Sperm flagellar protein 1 of Xenopus laevis contains a calponin-homology (CH) domain, which served here as the target for a nanobody. The site was a helical surface with adjoining loops.

Target sequence: EETMQELYTWVDTIPLSRPKRNIARDFSDGVLTAELVKFYFPKLVEMHNYVPANSTTQKLSNWTILNRKVLSKLSFSVPDDVIRKIVQCSPGVVELVLNTLRQKIEEKQ

Starting nanobody: QLQLVESGGGLVQAGGSMRLSCAASRNVADMLMGWHRQAPGKQRELVAKILSSFTLYADSVKGRFTISRDNTKNTVYLQMNSLKVEDTAVYYCAATDLDTGDEYWGQGTQVTVSS

Predicted structure:
Amino acid sequence: EETMQELYTWVDTIPLSRPKRNIARDFSDGVLTAELVKFYFPKLVEMHNYVPANSTTQKLSNWTILNRKVLSKLSFSVPDDVIRKIVQCSPGVVELVLNTLRQKIEEKQ
Amino acid sequence: QLQLVESGGGLVQAGGSMRLSCAASRNVADMLMGWHRQAPGKQRELVAKILSSFTLYADSVKGRFTISRDNTKNTVYLQMNSLKVEDTAVYYCAATDLDTGDEYWGQGTQVTVSS
């Protein structure tokens, strides 16, 4: 919870297109993650590649494209088994990935 | 179905180091593993968690504690350095099966940090 406070504060400073009511659900399709990276590195992210989604298939596609086109340029990737847990909105999972993302963004700045 | 047994706790002086171990009765490589602690009169709180290569630490322990795992031994570790009196607590190992949502907890190991 205290660890999550710093993470949530960081996310809240970034203007995102959707309300942040449930982080596991809201980040499950990868689109808000793409928006986070675009805020810091606009040239790395082409938002048309990421389609807001409720279906598992589209969510997986978004994360696969995000891994290949964006996260790789930040020197990390999310393994397929972790992507599946994110897409399933498993509690406590996407926060780990977002924490790593924050660190990688800081390193690239 | 899954048993977790913590070991490595005890008495240590402030500034010292200690390593906790959590032995799992079966493979936990695909589970969300973590350490929690509960000090007297306080609620149990997250200390650290690990999934795959991703880790997350409570702010109070960042830079001092390291969670790690050895999947060949079905064991999760918590390396605790630069210990403070405030770290005194019972430390619990926890595992979450992300497919079922089932949570498993060890019985805890006491860590006491003396000034």
């Amino acid at each position: 919870e205290e660890t999550m406070q710093e993470l949530y504060t960081w996310v809240d400073t970034i203007p995102l297109s959707r309300p942040k009511r449930n982080i596991a659900r809201d980040f499950s399709d990868g689109v808000l993650t793409a928006e986070l990276v675009k805020f810091y590195f606009p040239k790395l992210v082409e938002m048309h590649n990421y389609v807001p989604a409720n279906s598992t298939t589209q969510k997986l596609s978004n994360w696969t494209i995000l891994n290949r086109k964006v996260l790789s340029k930040l020197s990390f990737s999310v393994p397929d088994d972790v992507i599946r847990k994110i897409v399933q909105c498993s509690p406590g999972v996407v926060e780990l990935v977002l924490n790593t993302l924050r660190q990688k963004i800081e390193e690239k700045q | 179905q899954l048993q977790l047994v913590e070991s490595g706790g005890g008495l240590v002086q402030a500034g010292g180091s200690m390593r906790l171990s959590c032995a799992a009765s079966r493979n936990v490589a695909d589970m969300l593993m973590g350490w929690h602690r509960q000090a007297p009169g306080k609620q149990r709180e997250l200390v650290a968690k690990i999934l795959s290569s991703f880790t997350l630490y409570a702010d109070s322990v960042k830079g001092r504690f390291t969670i790690s795992r050895d999947n060949t031994k079905n064991t999760v570790y918590l390396q605790m350095n630069s210990l403070k009196v405030e770290d005194t607590a019972v430390y619990y190992c926890a595992a979450t099966d992300l497919d079922t949502g089932d949570e498993y907890w060890g019985q805890g190991t006491q860590v006491t940090v003396s000034s």

Residues are numbered sequentially along each chain. At the outset, the binder's CDR2 loop laid Leu51 and Phe54 on a hydrophobic patch around target Leu96, while CDR3 met target Lys85. All structures and outcomes described here were computed, and none was tested by experiment.

## Step 1: position 32

Predicted affinity following the change of leucine 32 to valine decreased from that of the starting design. In CDR1, Leu32 had grazed target Pro91, Gly92 and Leu96. Valine packed against Leu96, but binder Lys49 lost its hydrogen bond to the target's Gly92 backbone, a possible source of the penalty.

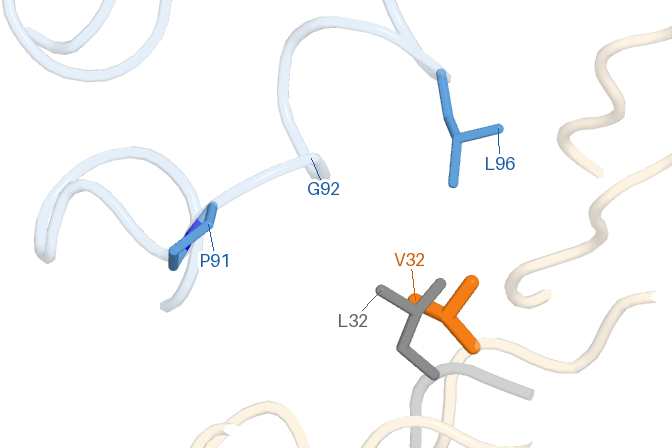
Leucine 32 (gray) to valine (orange), with target Pro91, Gly92 and Leu96 (blue). Here and below, any dashes link polar atoms that lie close in one sampled model; the text follows the consensus of the predictions, so the two can differ.

## Step 2: positions 98 and 99

In silico, changing leucine 98 to arginine and aspartate 99 to glutamate lowered affinity greatly. In CDR3, Leu98 had rested on target Lys85 and Val93, and Asp99 had formed a salt bridge with that lysine. No reliable pose emerged, perhaps because arginine brought like charges together.

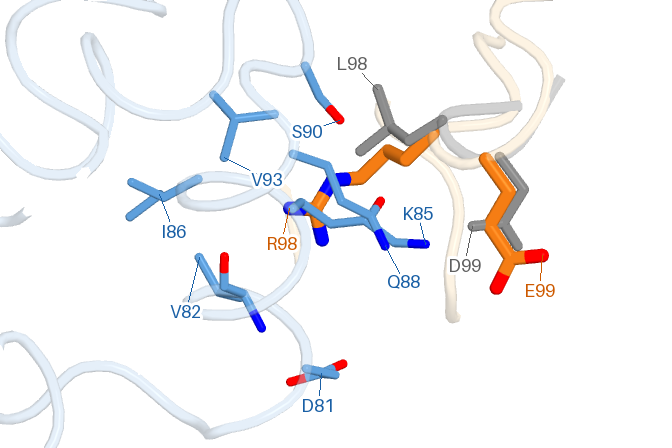
Leucine 98 to arginine and aspartate 99 to glutamate, overlaid on the earlier pose near target Lys85.

## Step 3: positions 32, 54 and 56

With leucine 32 changed to glycine, phenylalanine 54 to glutamate and leucine 56 to lysine, modelled binding worsened sharply. Phe54 had covered the hydrophobic patch, and Leu56 had touched target Met4 and Asn99. Charges probably suited these packing roles poorly, and the binder could not be placed with confidence.

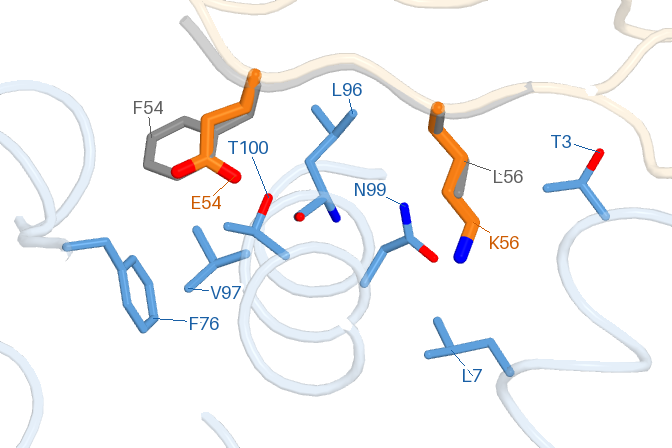
Phenylalanine 54 to glutamate and leucine 56 to lysine, overlaid on the earlier pose near target Leu96 and Asn99.

## Step 4: position 54

Computed affinity after changing phenylalanine 54 to glutamine fell steeply. The ring had contacted target Phe76, Val78, Pro79, Leu96, Val97 and Thr100. A polar amide alone left the pose uncertain, suggesting that this position was a hydrophobic anchor.

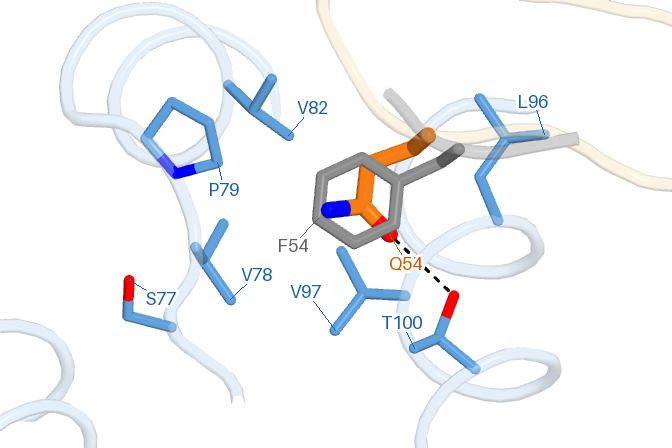
Phenylalanine 54 to glutamine, with target Val78, Pro79 and Leu96.

## Step 5: position 99

Changing aspartate 99 to tyrosine was expected to lower affinity. Tyrosine packed against target Lys85 but could not keep the salt bridge, apparently a poor exchange. Binder Leu51 also lost contact with target Val82.

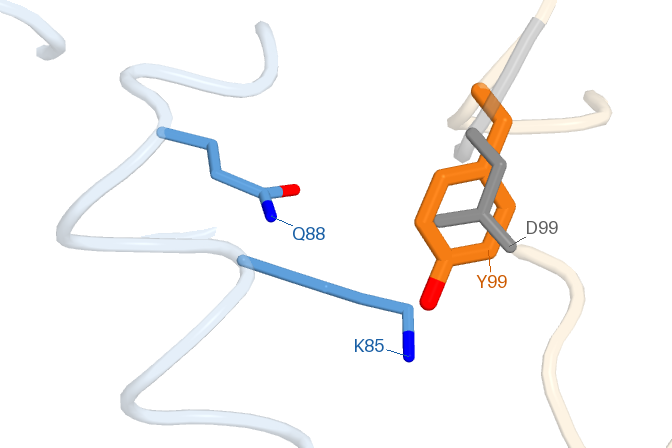
Aspartate 99 to tyrosine, with target Lys85 and Gln88.

## Step 6: positions 29, 31 and 52

For alanine 29 to arginine, methionine 31 to tyrosine and serine 52 to glycine, the predicted verdict was weaker binding. None of the new residues held a steady contact, whereas Ser52 had brushed target Pro79 and Val82. The cost may have been indirect: binder Lys49 lost its contacts, and binder Asp30 approached the like-charged target Asp81.

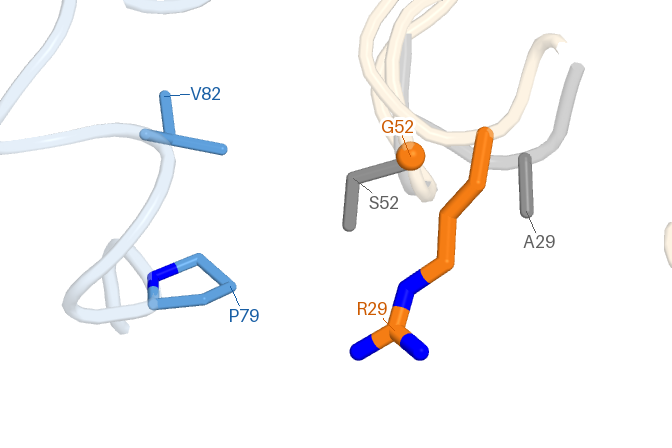
Serine 52 to glycine and alanine 29 to arginine, with target Pro79 and Val82.

## Step 7: positions 52, 54 and 58

Modelled affinity after changing serine 52 to tyrosine, phenylalanine 54 to lysine and alanine 58 to arginine dropped sharply, with no dependable pose. Ser52 and Ala58 had only skimmed the target, so placing a charge on the patch beneath Phe54 was a plausible cause. The starting design remained the running best.

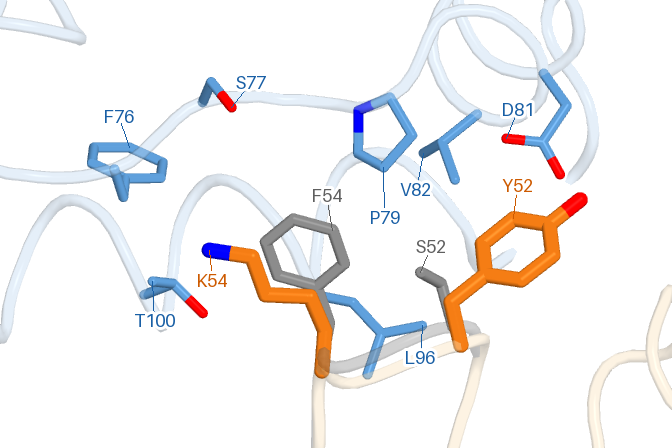
Phenylalanine 54 to lysine and serine 52 to tyrosine, overlaid on the earlier pose near target Pro79 and Leu96.

## Step 8: positions 53, 56 and 98

In silico, changing serine 53 to isoleucine, leucine 56 to phenylalanine and leucine 98 to threonine raised affinity, and all three were carried forward. Thr98 kept leucine's packing while adding a hydrogen bond to target Lys85 and a backbone hydrogen bond to target Ser90. Ile53 lightly touched target Ser77 and Pro79, and Phe56 lay on target Met4. The new bonds may have outweighed contacts lost by binder Lys49 and Leu51, although no change was tested alone.

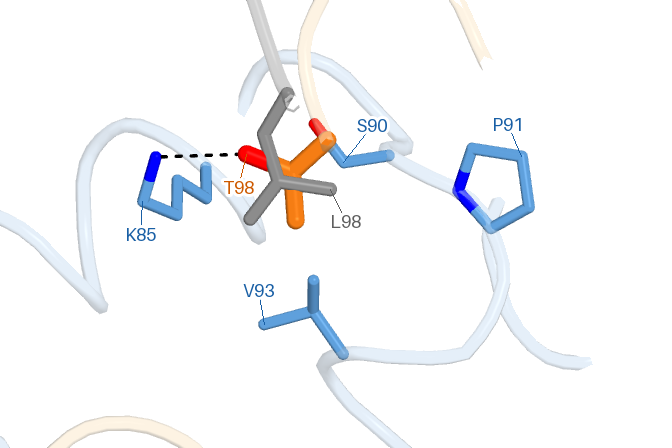
Leucine 98 to threonine, with target Lys85, Ser90 and Val93.

## Step 9: positions 54 and 99

With phenylalanine 54 changed to glutamine and aspartate 99 to serine, predicted binding worsened greatly and the pose became unreliable. Asp99 by now only grazed target Gln88, so the loss of the anchor probably dominated, as in step 4.

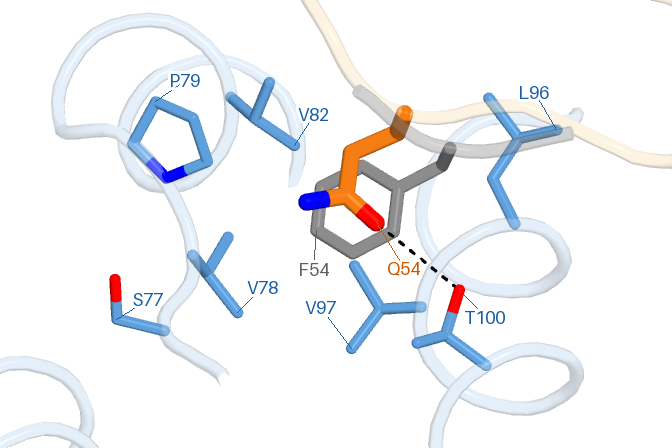
Phenylalanine 54 to glutamine, with target Pro79, Val82 and Leu96.

## Step 10: position 52

Computed affinity following the change of serine 52 to valine fell far below the running best. Valine turned a glancing contact with target Val82 into packing, so the contacts did not explain the loss.

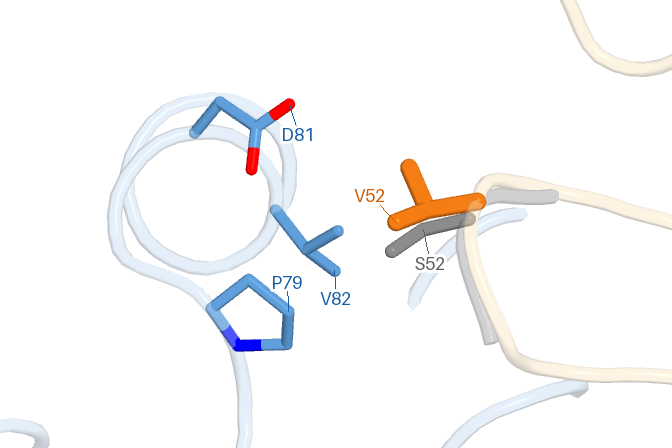
Serine 52 to valine, with target Pro79, Asp81 and Val82.

## Step 11: positions 30, 52 and 54

Changing aspartate 30 to glutamate, serine 52 to arginine and phenylalanine 54 to tyrosine was expected to lower affinity severely. Asp30 had made a backbone hydrogen bond to target Lys85, but the variant gave no trustworthy pose for comparison. Bulk at 52 or a hydroxyl on the hydrophobic patch could have been responsible.

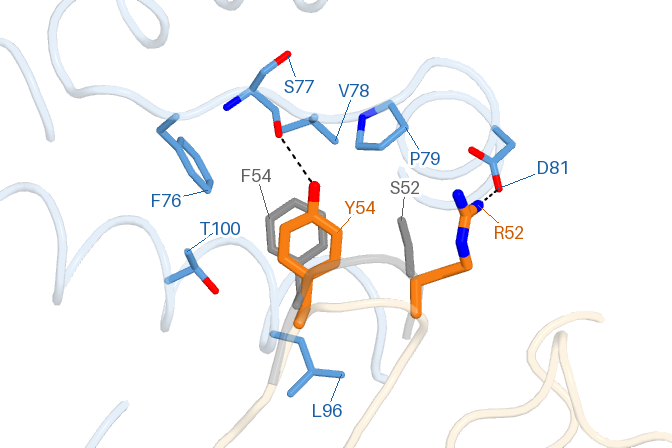
Phenylalanine 54 to tyrosine and serine 52 to arginine, with target Pro79, Asp81 and Leu96.

## Step 12: positions 52, 54 and 56

For serine 52 to glycine, phenylalanine 54 to leucine and phenylalanine 56 to leucine, the computed verdict was weaker binding. Gly52 made no steady contact, and Leu54 reached only target Leu96 and Val97. Leu56 added target Glu95, Leu96 and Asn99, apparently without making up for the thinner cover of the patch.

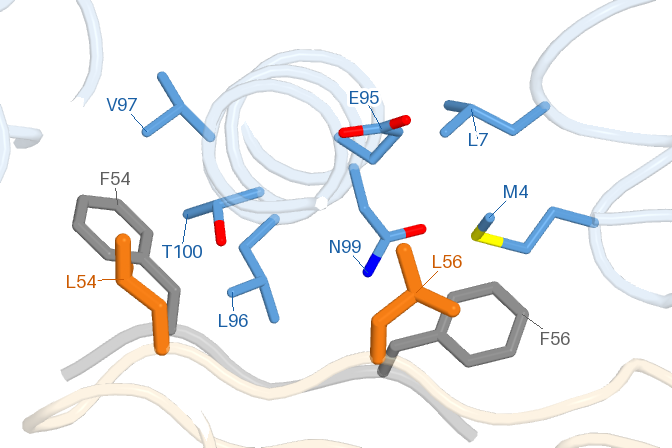
Phenylalanines 54 and 56 to leucine, with target Met4, Leu96 and Val97.

## Step 13: positions 57 and 103

Predicted affinity after changing tyrosine 57 to glutamate and glutamate 103 to lysine increased, and both joined the running best. Neither position had engaged the target steadily. Glu57 still did not, but Lys103 in CDR3 formed a salt bridge with target Glu2, suggesting that the pair improved charge complementarity.

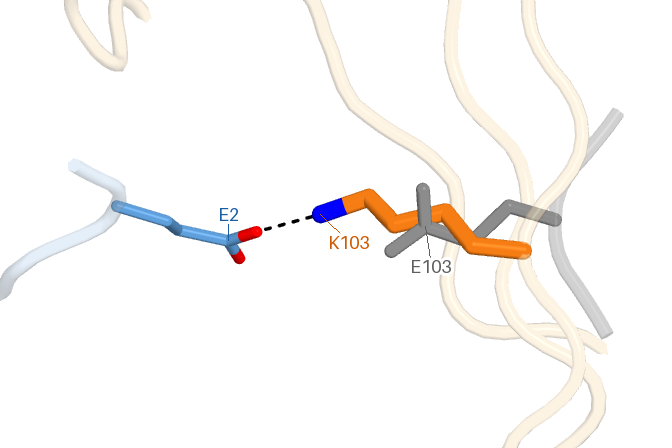
Glutamate 103 to lysine, with target Glu2.

## Step 14: positions 54 and 98

In silico, changing phenylalanine 54 to alanine and threonine 98 to proline lowered affinity greatly, leaving no convincing pose. Alanine was probably too small for the patch, and proline lacked the donor groups that threonine offered near target Lys85 and Ser90.

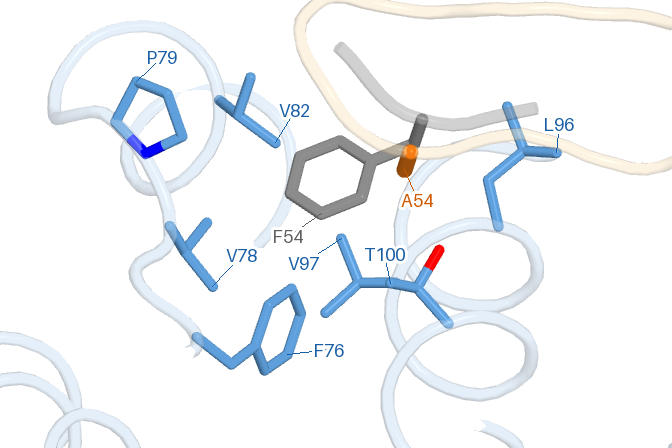
Phenylalanine 54 to alanine, with target Phe76, Pro79 and Leu96.

## Step 15: position 54

With phenylalanine 54 changed to isoleucine, modelled binding improved, giving a new running best. Isoleucine packed only against target Pro79 and Leu96, but the pose shifted. Binder Ser52 gained a hydrogen bond to target Asp81, Leu51 regained target Val82, and the Thr55 backbone bond moved from target Asn99 to Thr100. The smaller, branched side chain seemed to let its neighbours fit better.

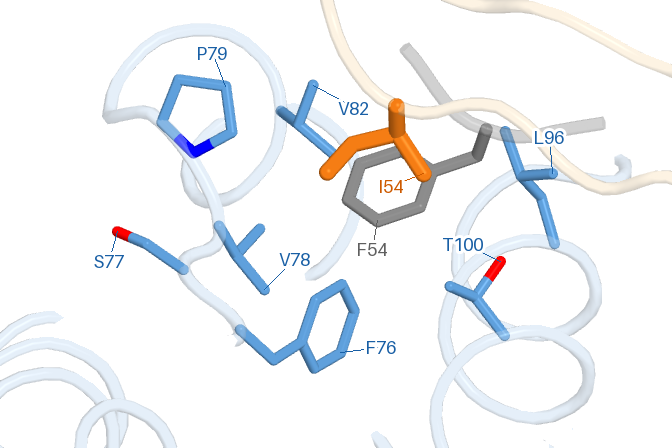
Phenylalanine 54 to isoleucine, with target Pro79 and Leu96.

## Step 16: positions 52, 56 and 98

Computed affinity after changing serine 52 to glycine, phenylalanine 56 to leucine and threonine 98 to proline decreased sharply. Leu56 preserved packing against target Asn99 and Gln103. The likelier cost was the loss of hydrogen bonds from position 52 to target Asp81 and from 98 to target Lys85 and Ser90.

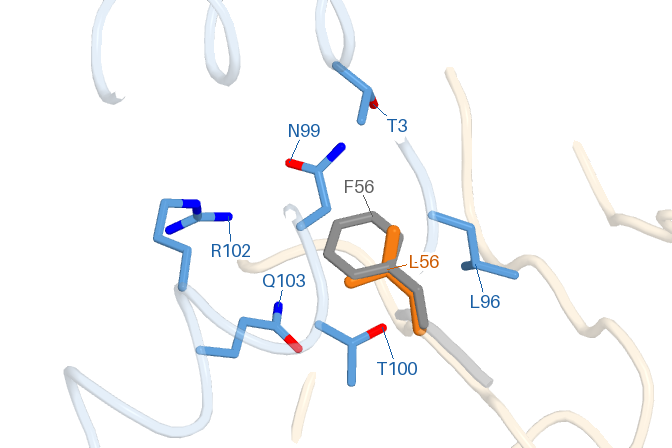
Phenylalanine 56 to leucine, with target Leu96, Asn99 and Gln103.

## Step 17: positions 56 and 98

Changing phenylalanine 56 to leucine and threonine 98 to leucine was expected to lower affinity. Leu56 added contact with target Leu96, while Leu98 lay against target Lys85 and Val93 without threonine's hydrogen bonds. Binder Thr55 also lost its backbone bond. Extra packing apparently could not replace these polar contacts.

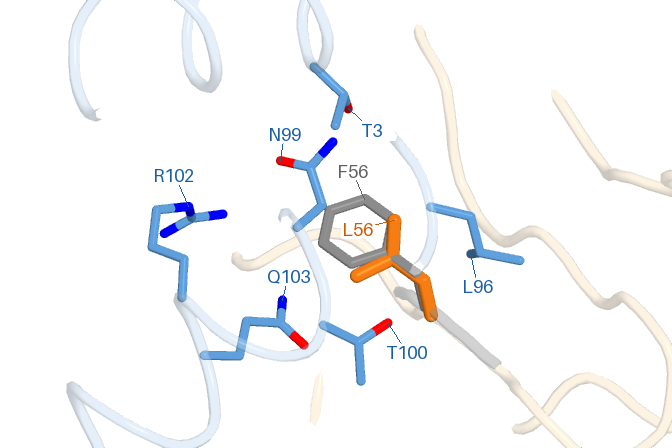
Phenylalanine 56 to leucine, with target Leu96, Asn99 and Gln103.

## Step 18: positions 51 and 56

For leucine 51 to tryptophan and phenylalanine 56 to leucine, the predicted verdict was much weaker binding. Trp51 kept target Val82 and Lys85 but lost Val93, and Leu56 moved from target Gln103 toward Met4. Backbone bonds from binder Thr55 and Glu57 vanished, as though the bulky indole had displaced CDR2.

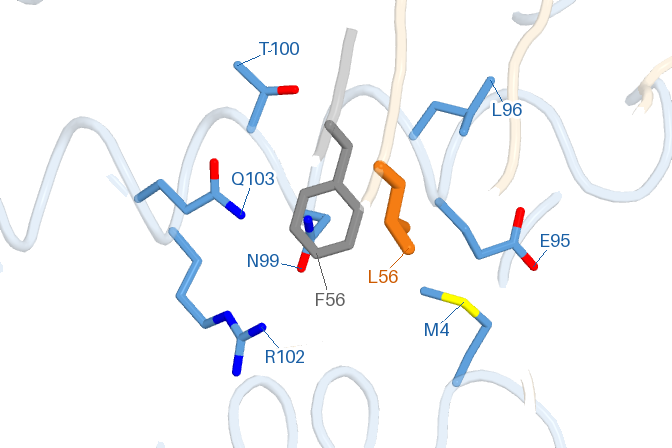
Phenylalanine 56 to leucine, with target Met4, Asn99 and Gln103.

## Step 19: positions 32 and 52

Modelled affinity after changing leucine 32 to serine and serine 52 to arginine fell steeply, with no reliable pose. Leu32 had rested on target Gly92, and Ser52 had bonded to target Asp81. Arginine, although opposite in charge to that aspartate, may have been too large.

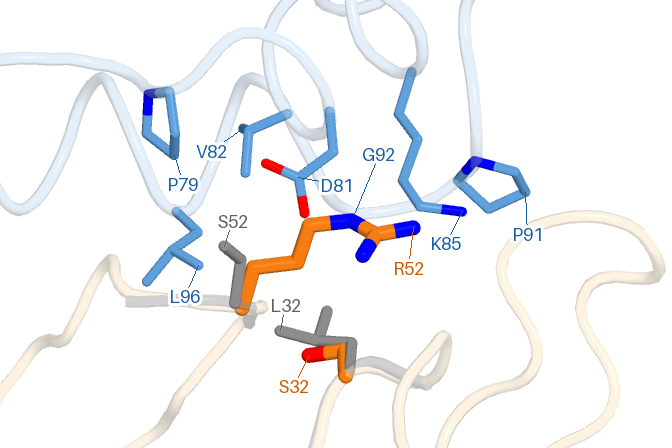
Serine 52 to arginine and leucine 32 to serine, overlaid on the earlier pose near target Asp81 and Gly92.

## What the predictions favored

The design from step 15 was the best overall, with a confidently modelled interface and predicted binding far better than at the start. It carried Ile53, Ile54, Phe56, Glu57, Thr98 and Lys103.

Final nanobody: QLQLVESGGGLVQAGGSMRLSCAASRNVADMLMGWHRQAPGKQRELVAKILSIITFEADSVKGRFTISRDNTKNTVYLQMNSLKVEDTAVYYCAATDTDTGDKYWGQGTQVTVSS

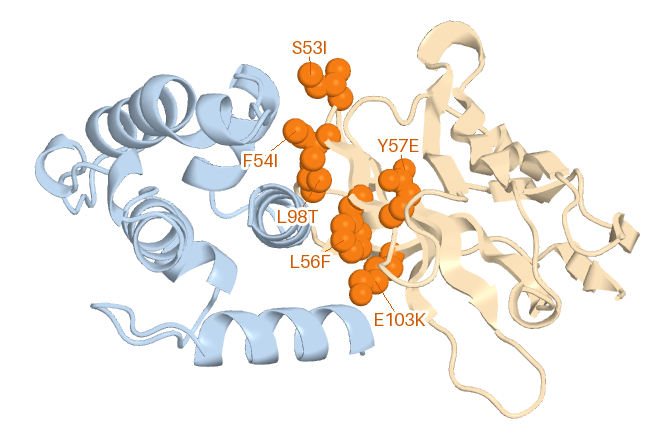
The final complex, with the target pale blue, the binder pale orange and changed side chains as orange spheres.

The predictions favored a hydrophobic CDR2 core, with Leu51 on target Val82 and Val93, and Ile54 on target Pro79 and Leu96. Isoleucine surpassed phenylalanine there despite touching less. Phe56 packed alongside, against target Asn99 and Gln103.

Around this core they favored small hydroxyl-bearing residues, with Ser52 facing target Asp81 and Thr98 facing target Lys85 and Ser90. Backbone bonds from binder positions 55 and 57 and a salt bridge from binder Asp59 to target Arg102 extended the interface, whereas the Lys103 bridge was absent from the final contacts.

Disfavored designs carried polar, charged or very small residues at 54, replacements for serine at 52 or leucine at 32, tryptophan at 51, or proline or arginine at 98, although many of these were tried only in combination.